Q: What stands out at this site on the Leptospira STAS domain-containing protein?

A: A leucine on a target helix, where the starting nanobody's framework, CDR2 and CDR3 converge. The structures and binding effects are all computed, with no experimental test.

Q: The target sequence is: MSDKILVEEKGNTIRVRFMDQILDGNAPELREILADILEKNVQEIYLDLEKVVIVSSLGISRLLSFKNKADEKKMTVKIVNIQDKLKETLKKLMLDQFFGI

The starting nanobody is: ELQLVESGGGLVQAGGSLTVSCAASGFTVRNANLGWSRQAPGKERELVAGIYGDDVKRYADTVKGRFTISRDNAKNTLYLQMNSLKPEDTAMYYCARIEFSTHGVDADMYWGQGTQVTVSG

The two are predicted to dock like this:
């Protein structure tokens, strides 16, 4: 079953891979998957943006809200494999350190 | 139609405090990605404070510890409280709504007309 968001849980770690080039905050799957992860008993969450070129404003807000909620539960959230152009945009917005980039 | 109206600027002595405000219309400030940018004469506009999502607050190193960004969702208004002001903080201050775009080096931003802050020392 091919999904636009692939979740791999191993031990105390979850890797969330975004398979679309556009991370759209309106996608119902995104809200559901992130909510489900917050109820799991894991310590580390990696948001893999390897394929992502564009993040919508609502998309970034979803990721920010998710990290805040994870932090409250003592779960670590980091972005990995971010493309250079998107990384530079996040750096200009002073969001790079927040996401561990 | 999106509109942002800055106010509250003025002349203040070094070491003083000032709060600038930004009234938003055409969108809700709750959970929006917003910021304060400034542009001093002869310099490029720089983002000095951002508020993202559920109140994730980020600050440029030059203002960290002195400036506080906040929003009042009931008034649909963004604030920048500036303390311990220095002559180097003299600039036109702009409220910005921050939108991510596909090809921008910068995110797309909607600015108001700005409010002048002048710090005399």
């Amino acid at each position: 079953m091919s999904d636009k968001i692939l979740v791999e849980e191993k031990g105390n770690t979850i890797r969330v891979r975004f398979m679309d080039q556009i991370l759209d905050g309106n996608a119902p799957e995104l809200r559901e998957i992130l909510a489900d992860i917050l109820e799991k008993n894991v310590q580390e969450i990696y948001l893999d943006l390897e394929k992502v070129v564009i993040v919508s404003s609502l998309g970034i807000s979803r990721l920010l809200s998710f990290k805040n909620k994870a932090d409250e539960k003592k779960m670590t959230v980091k972005i990995v494999n971010i493309q250079d152009k998107l990384k530079e945009t996040l750096k200009k917005l002073m969001l790079d350190q927040f996401f561990g980039i | 139609e999106l509109q942002l109206v800055e106010s509250g600027g003025g002349l203040v002595q070094a070491g003083g405090s000032l709060t600038v405000s930004c009234a938003a219309s055409g969108f809700t400030v709750r959970n929006a990605n917003l910021g304060w940018s400034r542009q001093a004469p002869g310099k490029e506009r720089e983002l000095v404070a951002g508020i993202y999502g559920d109140d994730v607050k980020r600050y440029a190193d030059t203002v960290k510890g002195r400036f506080t960004i906040s929003r009042d969702n009931a008034k649909n208004t963004l604030y920048l409280q500036m303390n311990s002001l220095k002559p180097e903080d003299t600039a036109m201050y702009y409220c910005a709504r921050i939108e991510f775009s596909t090809h921008g080096v910068d995110a797309d931003m909607y600015w108001g007309q700005g409010t002048q802050v002048t710090v005399s020392g």

Numbering is sequential along each chain, and each variant is compared with the incumbent, the best design so far. Any binding benefit from the nanobody swap G53A?

A: Yes, a predicted benefit, and it becomes the incumbent. The CDR2 glycine only grazes target S61 and L64, whereas alanine rests against both. Its methyl probably fills a small gap beside the helix, although binder V56 loses contact with L64.

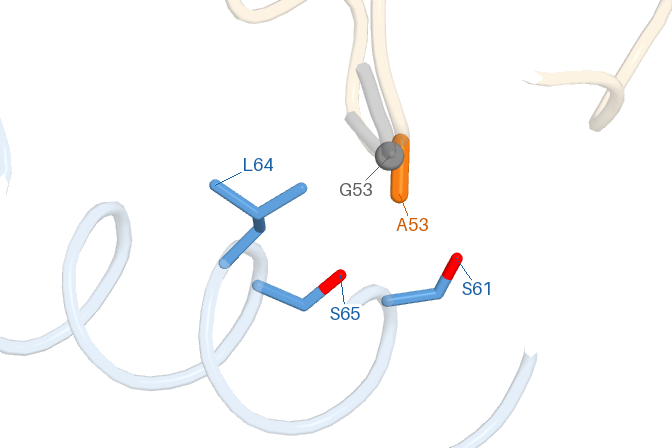
G53A beside target S61, L64 and S65, with the old side chain gray, the new orange and target residues blue. These views use one predicted model apiece and draw its polar contacts as dashes; the description keeps to bonds found in a majority of the models.

Q: Does the E99Y variant lose affinity for the target?

A: No, predicted affinity is preserved. In CDR3, glutamate hydrogen-bonds to target S57, while tyrosine only brushes it, so that bond seems dispensable. The incumbent stays.

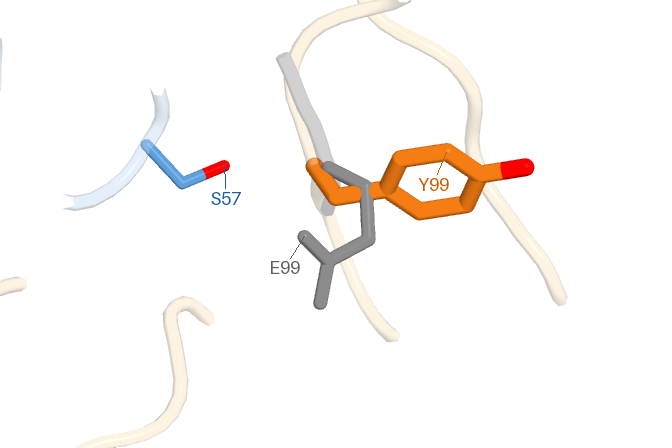
E99Y beside target S57.

Q: A53I: keep or toss, binding-wise?

A: Toss; modeled binding worsens. Isoleucine retains target S61 but loses L64, which binder V56 regains. A branched side chain may be too bulky to settle where the methyl fits.

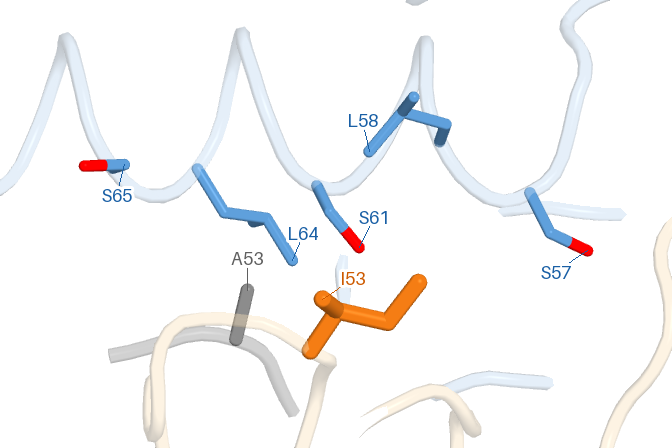
A53I with target S61, L64 and S65.

Q: Any binding benefit from A53M/A107D?

A: None. It's a predicted liability. Methionine also loses target L64. In CDR3, aspartate gives up alanine's faint contact with target T89 and L93, and binder V105 loses target V53 and K85. Crowding at binder position 53 is plausible, but either swap could be responsible.

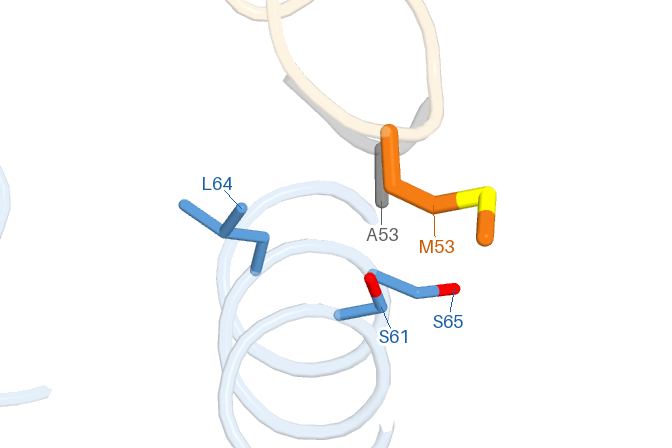
A53M with target S61, L64 and S65.

Q: Does the D54L/R58L variant lose affinity?

A: Yes, computed affinity drops. In CDR2, L54 still meets target S65. Binder L58 lies against target M94, L95 and F98 but cannot make arginine's hydrogen bond to the M94 backbone. Binder M109 gains target L93, while binder A53 loses target L64. The added nonpolar contact apparently fails to cover the losses.

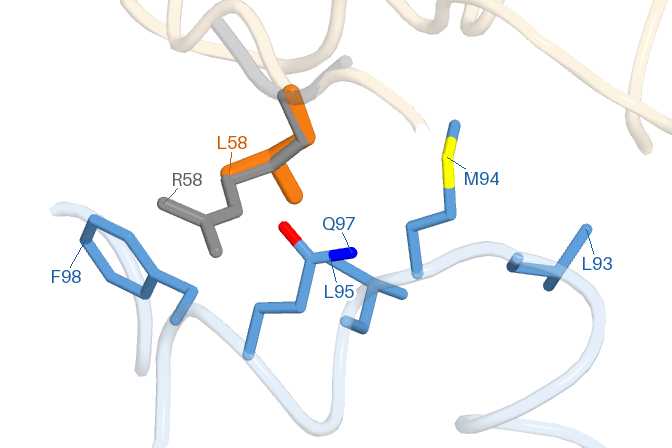
R58L with target M94, L95 and F98.

Q: N31G/A53P: keep or toss?

A: Toss; binding is expected to weaken. Glycine in CDR1 skims target S61, where asparagine had no stable contact. Proline keeps target S61 but loses L64. Both swaps alter backbone flexibility, so either might disturb its loop.

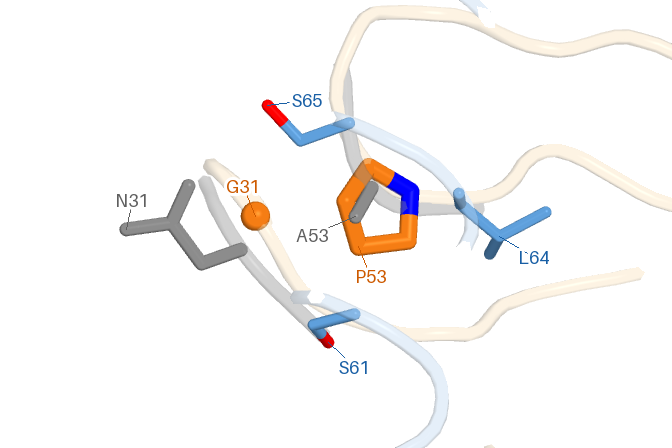
N31G/A53P near target S61, L64 and S65.

Q: Any binding benefit from Y59R?

A: No benefit and no harm are predicted. Either side chain at this CDR2 position hardly reaches target M94, which may explain the tolerance. The incumbent keeps tyrosine.

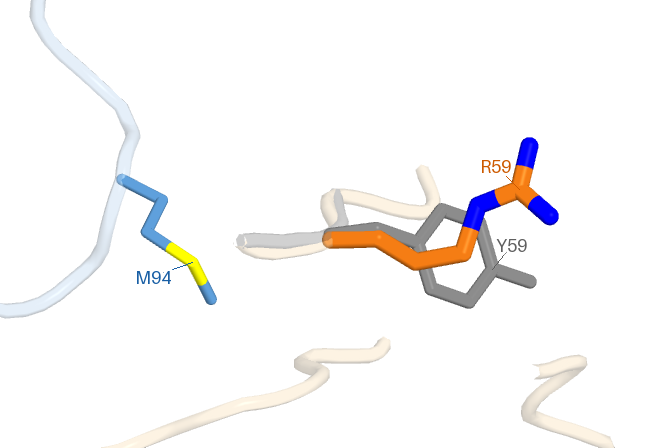
Y59R beside target M94.

Q: Does E99T cost affinity?

A: No, modeled affinity holds. Threonine, like tyrosine, drops the hydrogen bond to target S57, again suggesting that it adds little. The incumbent is unchanged.

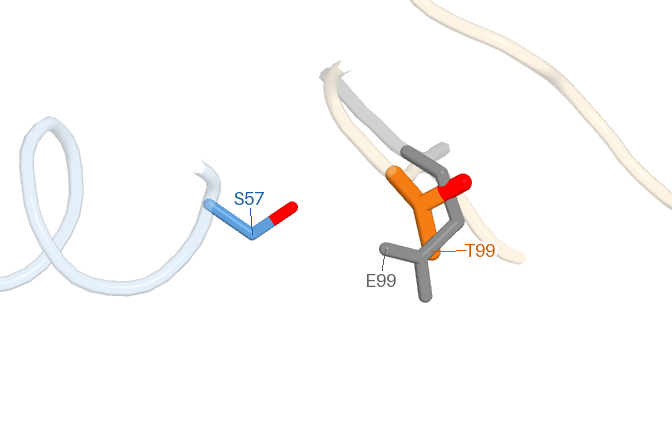
E99T beside target S57.

Q: Keep or toss F100W?

A: Toss; predicted binding worsens. The CDR3 phenylalanine nestles against target S56, S57, I60 and L93, and its backbone hydrogen-bonds to S57. Tryptophan retains all this and adds target L90, so the contacts don't explain the loss. The larger ring may strain the fit.

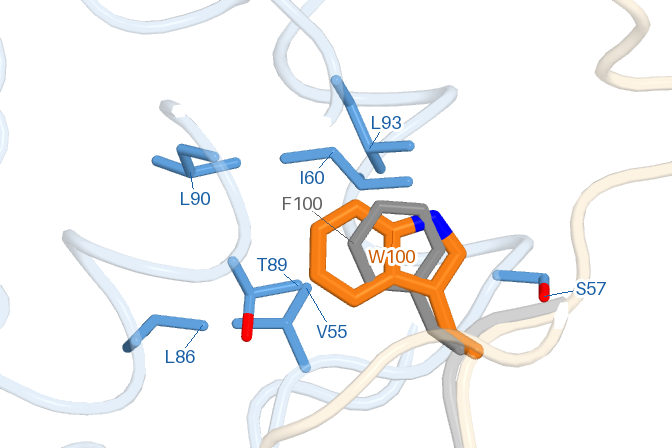
F100W among target S57, I60, L90 and L93.

Q: Any benefit from I98H/F100I?

A: None. It's a large predicted liability. Histidine in CDR3 still meets target L93, but binder I100 keeps only target I60 and L93, losing S56 and S57 along with the hydrogen bond. Binder A53, V56 and V105 also lose target L64, F98 and V53, respectively. Removing the phenyl ring while putting a polar group against leucine may unsettle the whole interface, though the effects can't be separated.

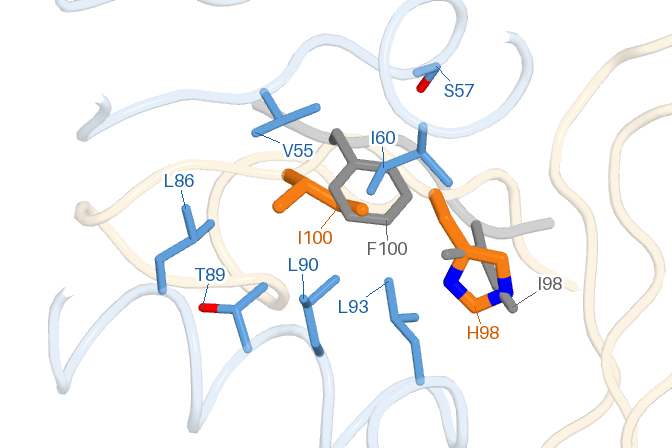
I98H/F100I among target S57, I60 and L93.

Q: Does the R58K/S101N variant lose affinity?

A: Yes, a loss is predicted. Lysine stays against target M94 and F98 but lacks arginine's bond to the M94 backbone. CDR3 position 101 only brushes target I54 either way, and binder Y52 gains contact with target L93. The missing bond is a likely cause, though no variant isolates it.

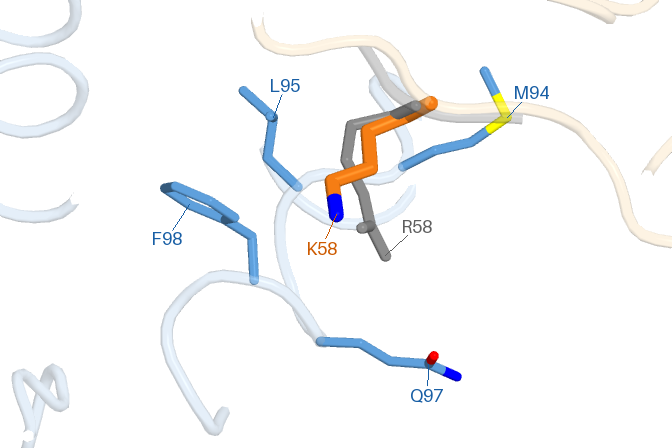
R58K with target M94, L95, Q97 and F98.

Q: N33S/D54N: keep or toss?

A: Toss; computed binding weakens. Serine in CDR1 loses asparagine's light contacts with target S57, I60 and S61. Binder N54 stays against target S65 and adds a hydrogen bond to it. The shorter CDR1 side chain or the lost charge could matter, but the contacts don't settle which.

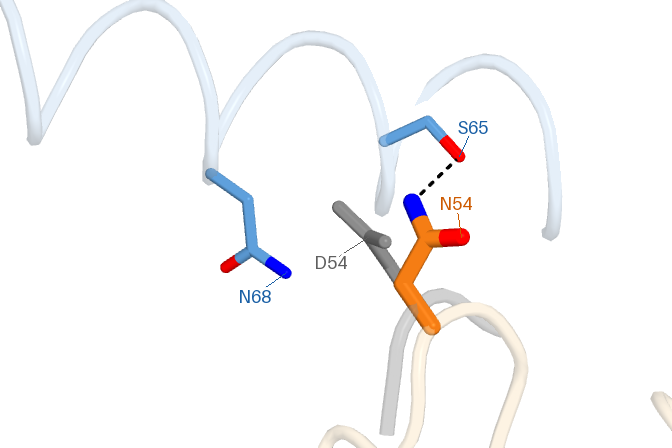
D54N beside target S65 and N68.

Q: Any binding benefit from V105A?

A: Yes, a modeled benefit, and it joins G53A in the incumbent. This CDR3 residue trades target V53 for L86, keeping its contact with K85 and its backbone hydrogen bond to T89. The smaller side chain may sit more comfortably against that helix, even though binder D106 loses its salt bridge to target K92.

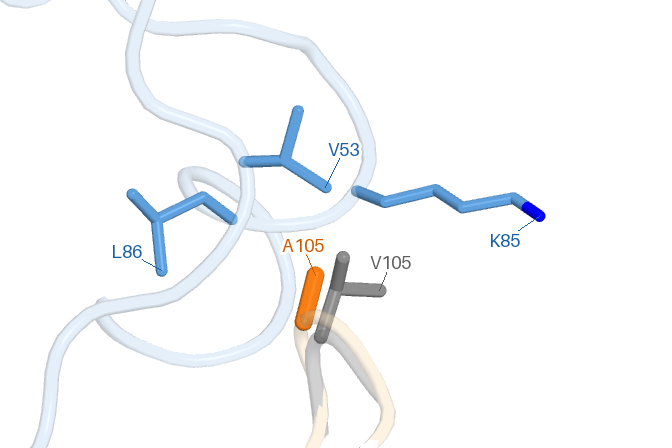
V105A with target V53, K85 and L86.

Q: Does the Y59G variant lose affinity?

A: No, affinity is expected to hold. Contact with target M94 remains marginal, so the ring appears unnecessary for binding. Binder D54 shifts its hydrogen bonding from target S65 to N68. The incumbent stays.

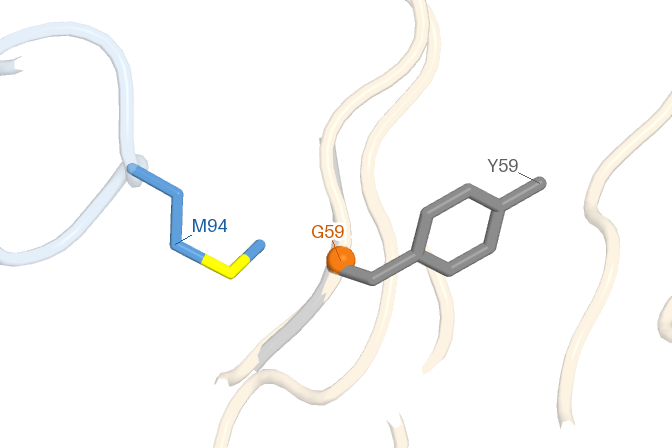
Y59G beside target M94.

Q: D54A/I98L: keep or toss, binding-wise?

A: Toss; predicted binding is far worse. Alanine touches target N68 but gives up aspartate's contact and hydrogen bond with S65. Leucine still meets target L93, yet binder F100 trades target S57 for V55, and binder A105 loses target K85 and L86. A lost polar anchor, a shifted CDR3 or both could be responsible.

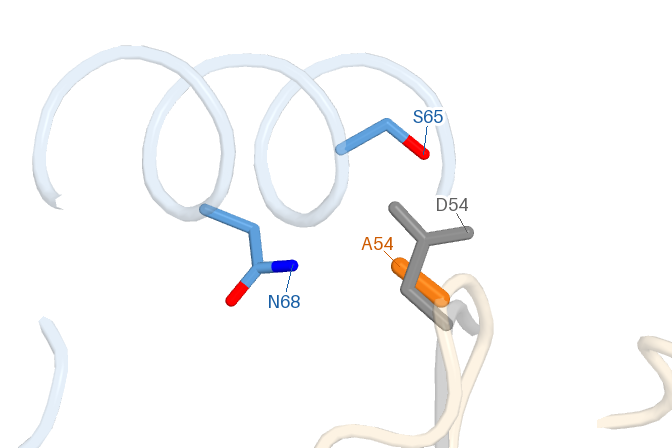
D54A beside target S65 and N68.

Q: Any binding benefit from G104S/M109F?

A: Yes, a predicted benefit, and both CDR3 swaps enter the incumbent. Phenylalanine presses against target L93, which methionine scarcely reaches. Serine grazes target I54, where glycine grazes both V53 and I54. Better cover of the leucine is a plausible reason, but neither swap is assessed alone.

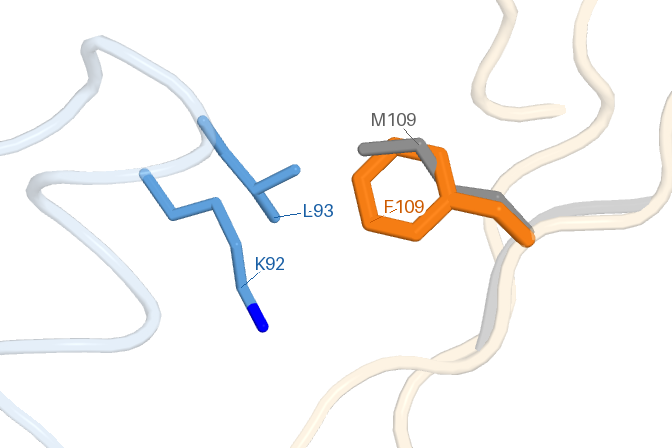
M109F beside target K92 and L93.

Q: Does the H103D variant lose affinity?

A: No, computed affinity is preserved. Histidine and aspartate both just skim target I54, so this CDR3 position seems peripheral enough to accept a charge. The incumbent keeps histidine.

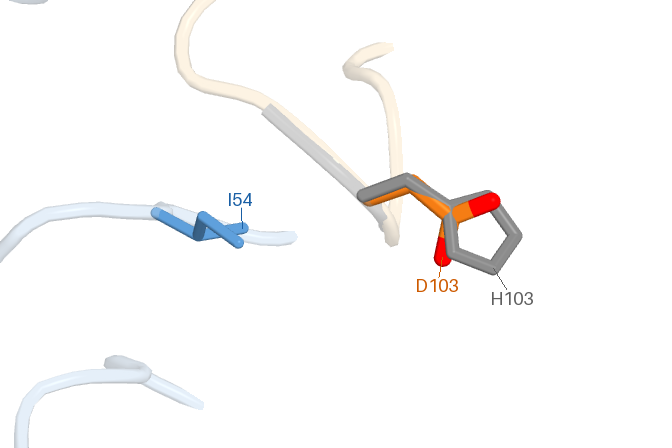
H103D beside target I54.

Q: H103M: keep or toss?

A: Either. Modeled binding is about the same, so the incumbent stays. Methionine also makes only glancing contact with target I54, and its hydrophobicity appears to add nothing.

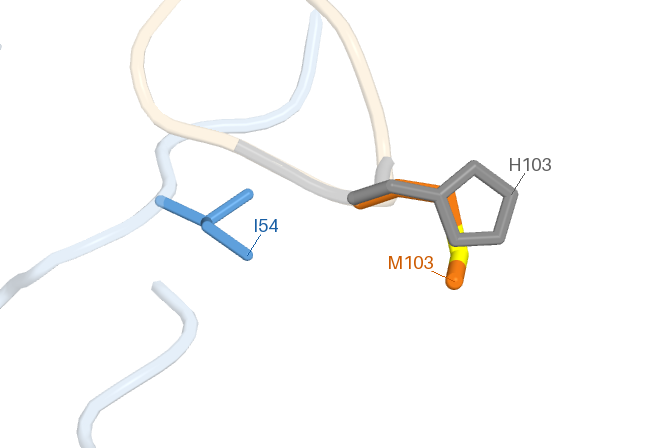
H103M beside target I54.

Q: Which variant ranks best overall?

A: G53A/G104S/V105A/M109F, which is predicted to bind far better than the start and has a confidently modeled interface.

Its sequence is: ELQLVESGGGLVQAGGSLTVSCAASGFTVRNANLGWSRQAPGKERELVAGIYADDVKRYADTVKGRFTISRDNAKNTLYLQMNSLKPEDTAMYYCARIEFSTHSADADFYWGQGTQVTVSG

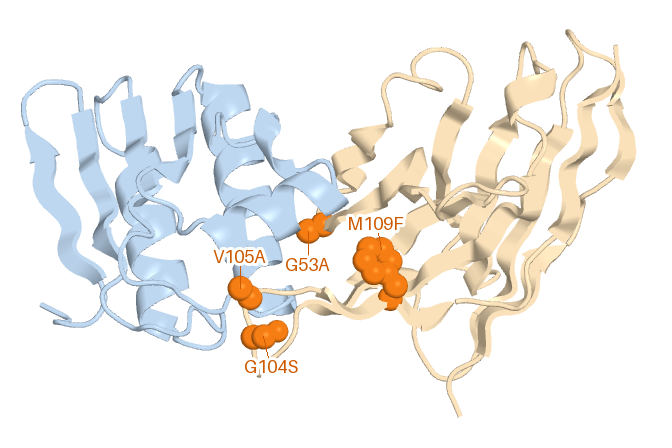
The final complex, with the target pale blue, the binder pale orange and side chains that differ from the start as orange spheres.

Q: What does this target want from a binder?

A: The predictions favor hydrophobic cover around target L93, supplied by binder L47, I98, F100 and F109. Phenylalanine suits position 100, where it spans target I60 and L90 and bonds through its backbone to S57. Small alanines suit binder positions 53 and 105, the first against target S61 and L64, the second against K85 and L86.

The favored design also keeps hydrogen bonds from binder Y52 and R58 to the backbones of target L93 and M94, and from binder D54 to target S65. Binder V56 and R58 cover target F98.

The models disfavor isoleucine at binder position 53 and tryptophan at 100. Methionine or proline at 53, and replacements of D54, R58 or I98, also look risky, though that evidence comes from paired swaps. Binder positions 59, 99 and 103 tolerate the swaps tried, with no predicted gain.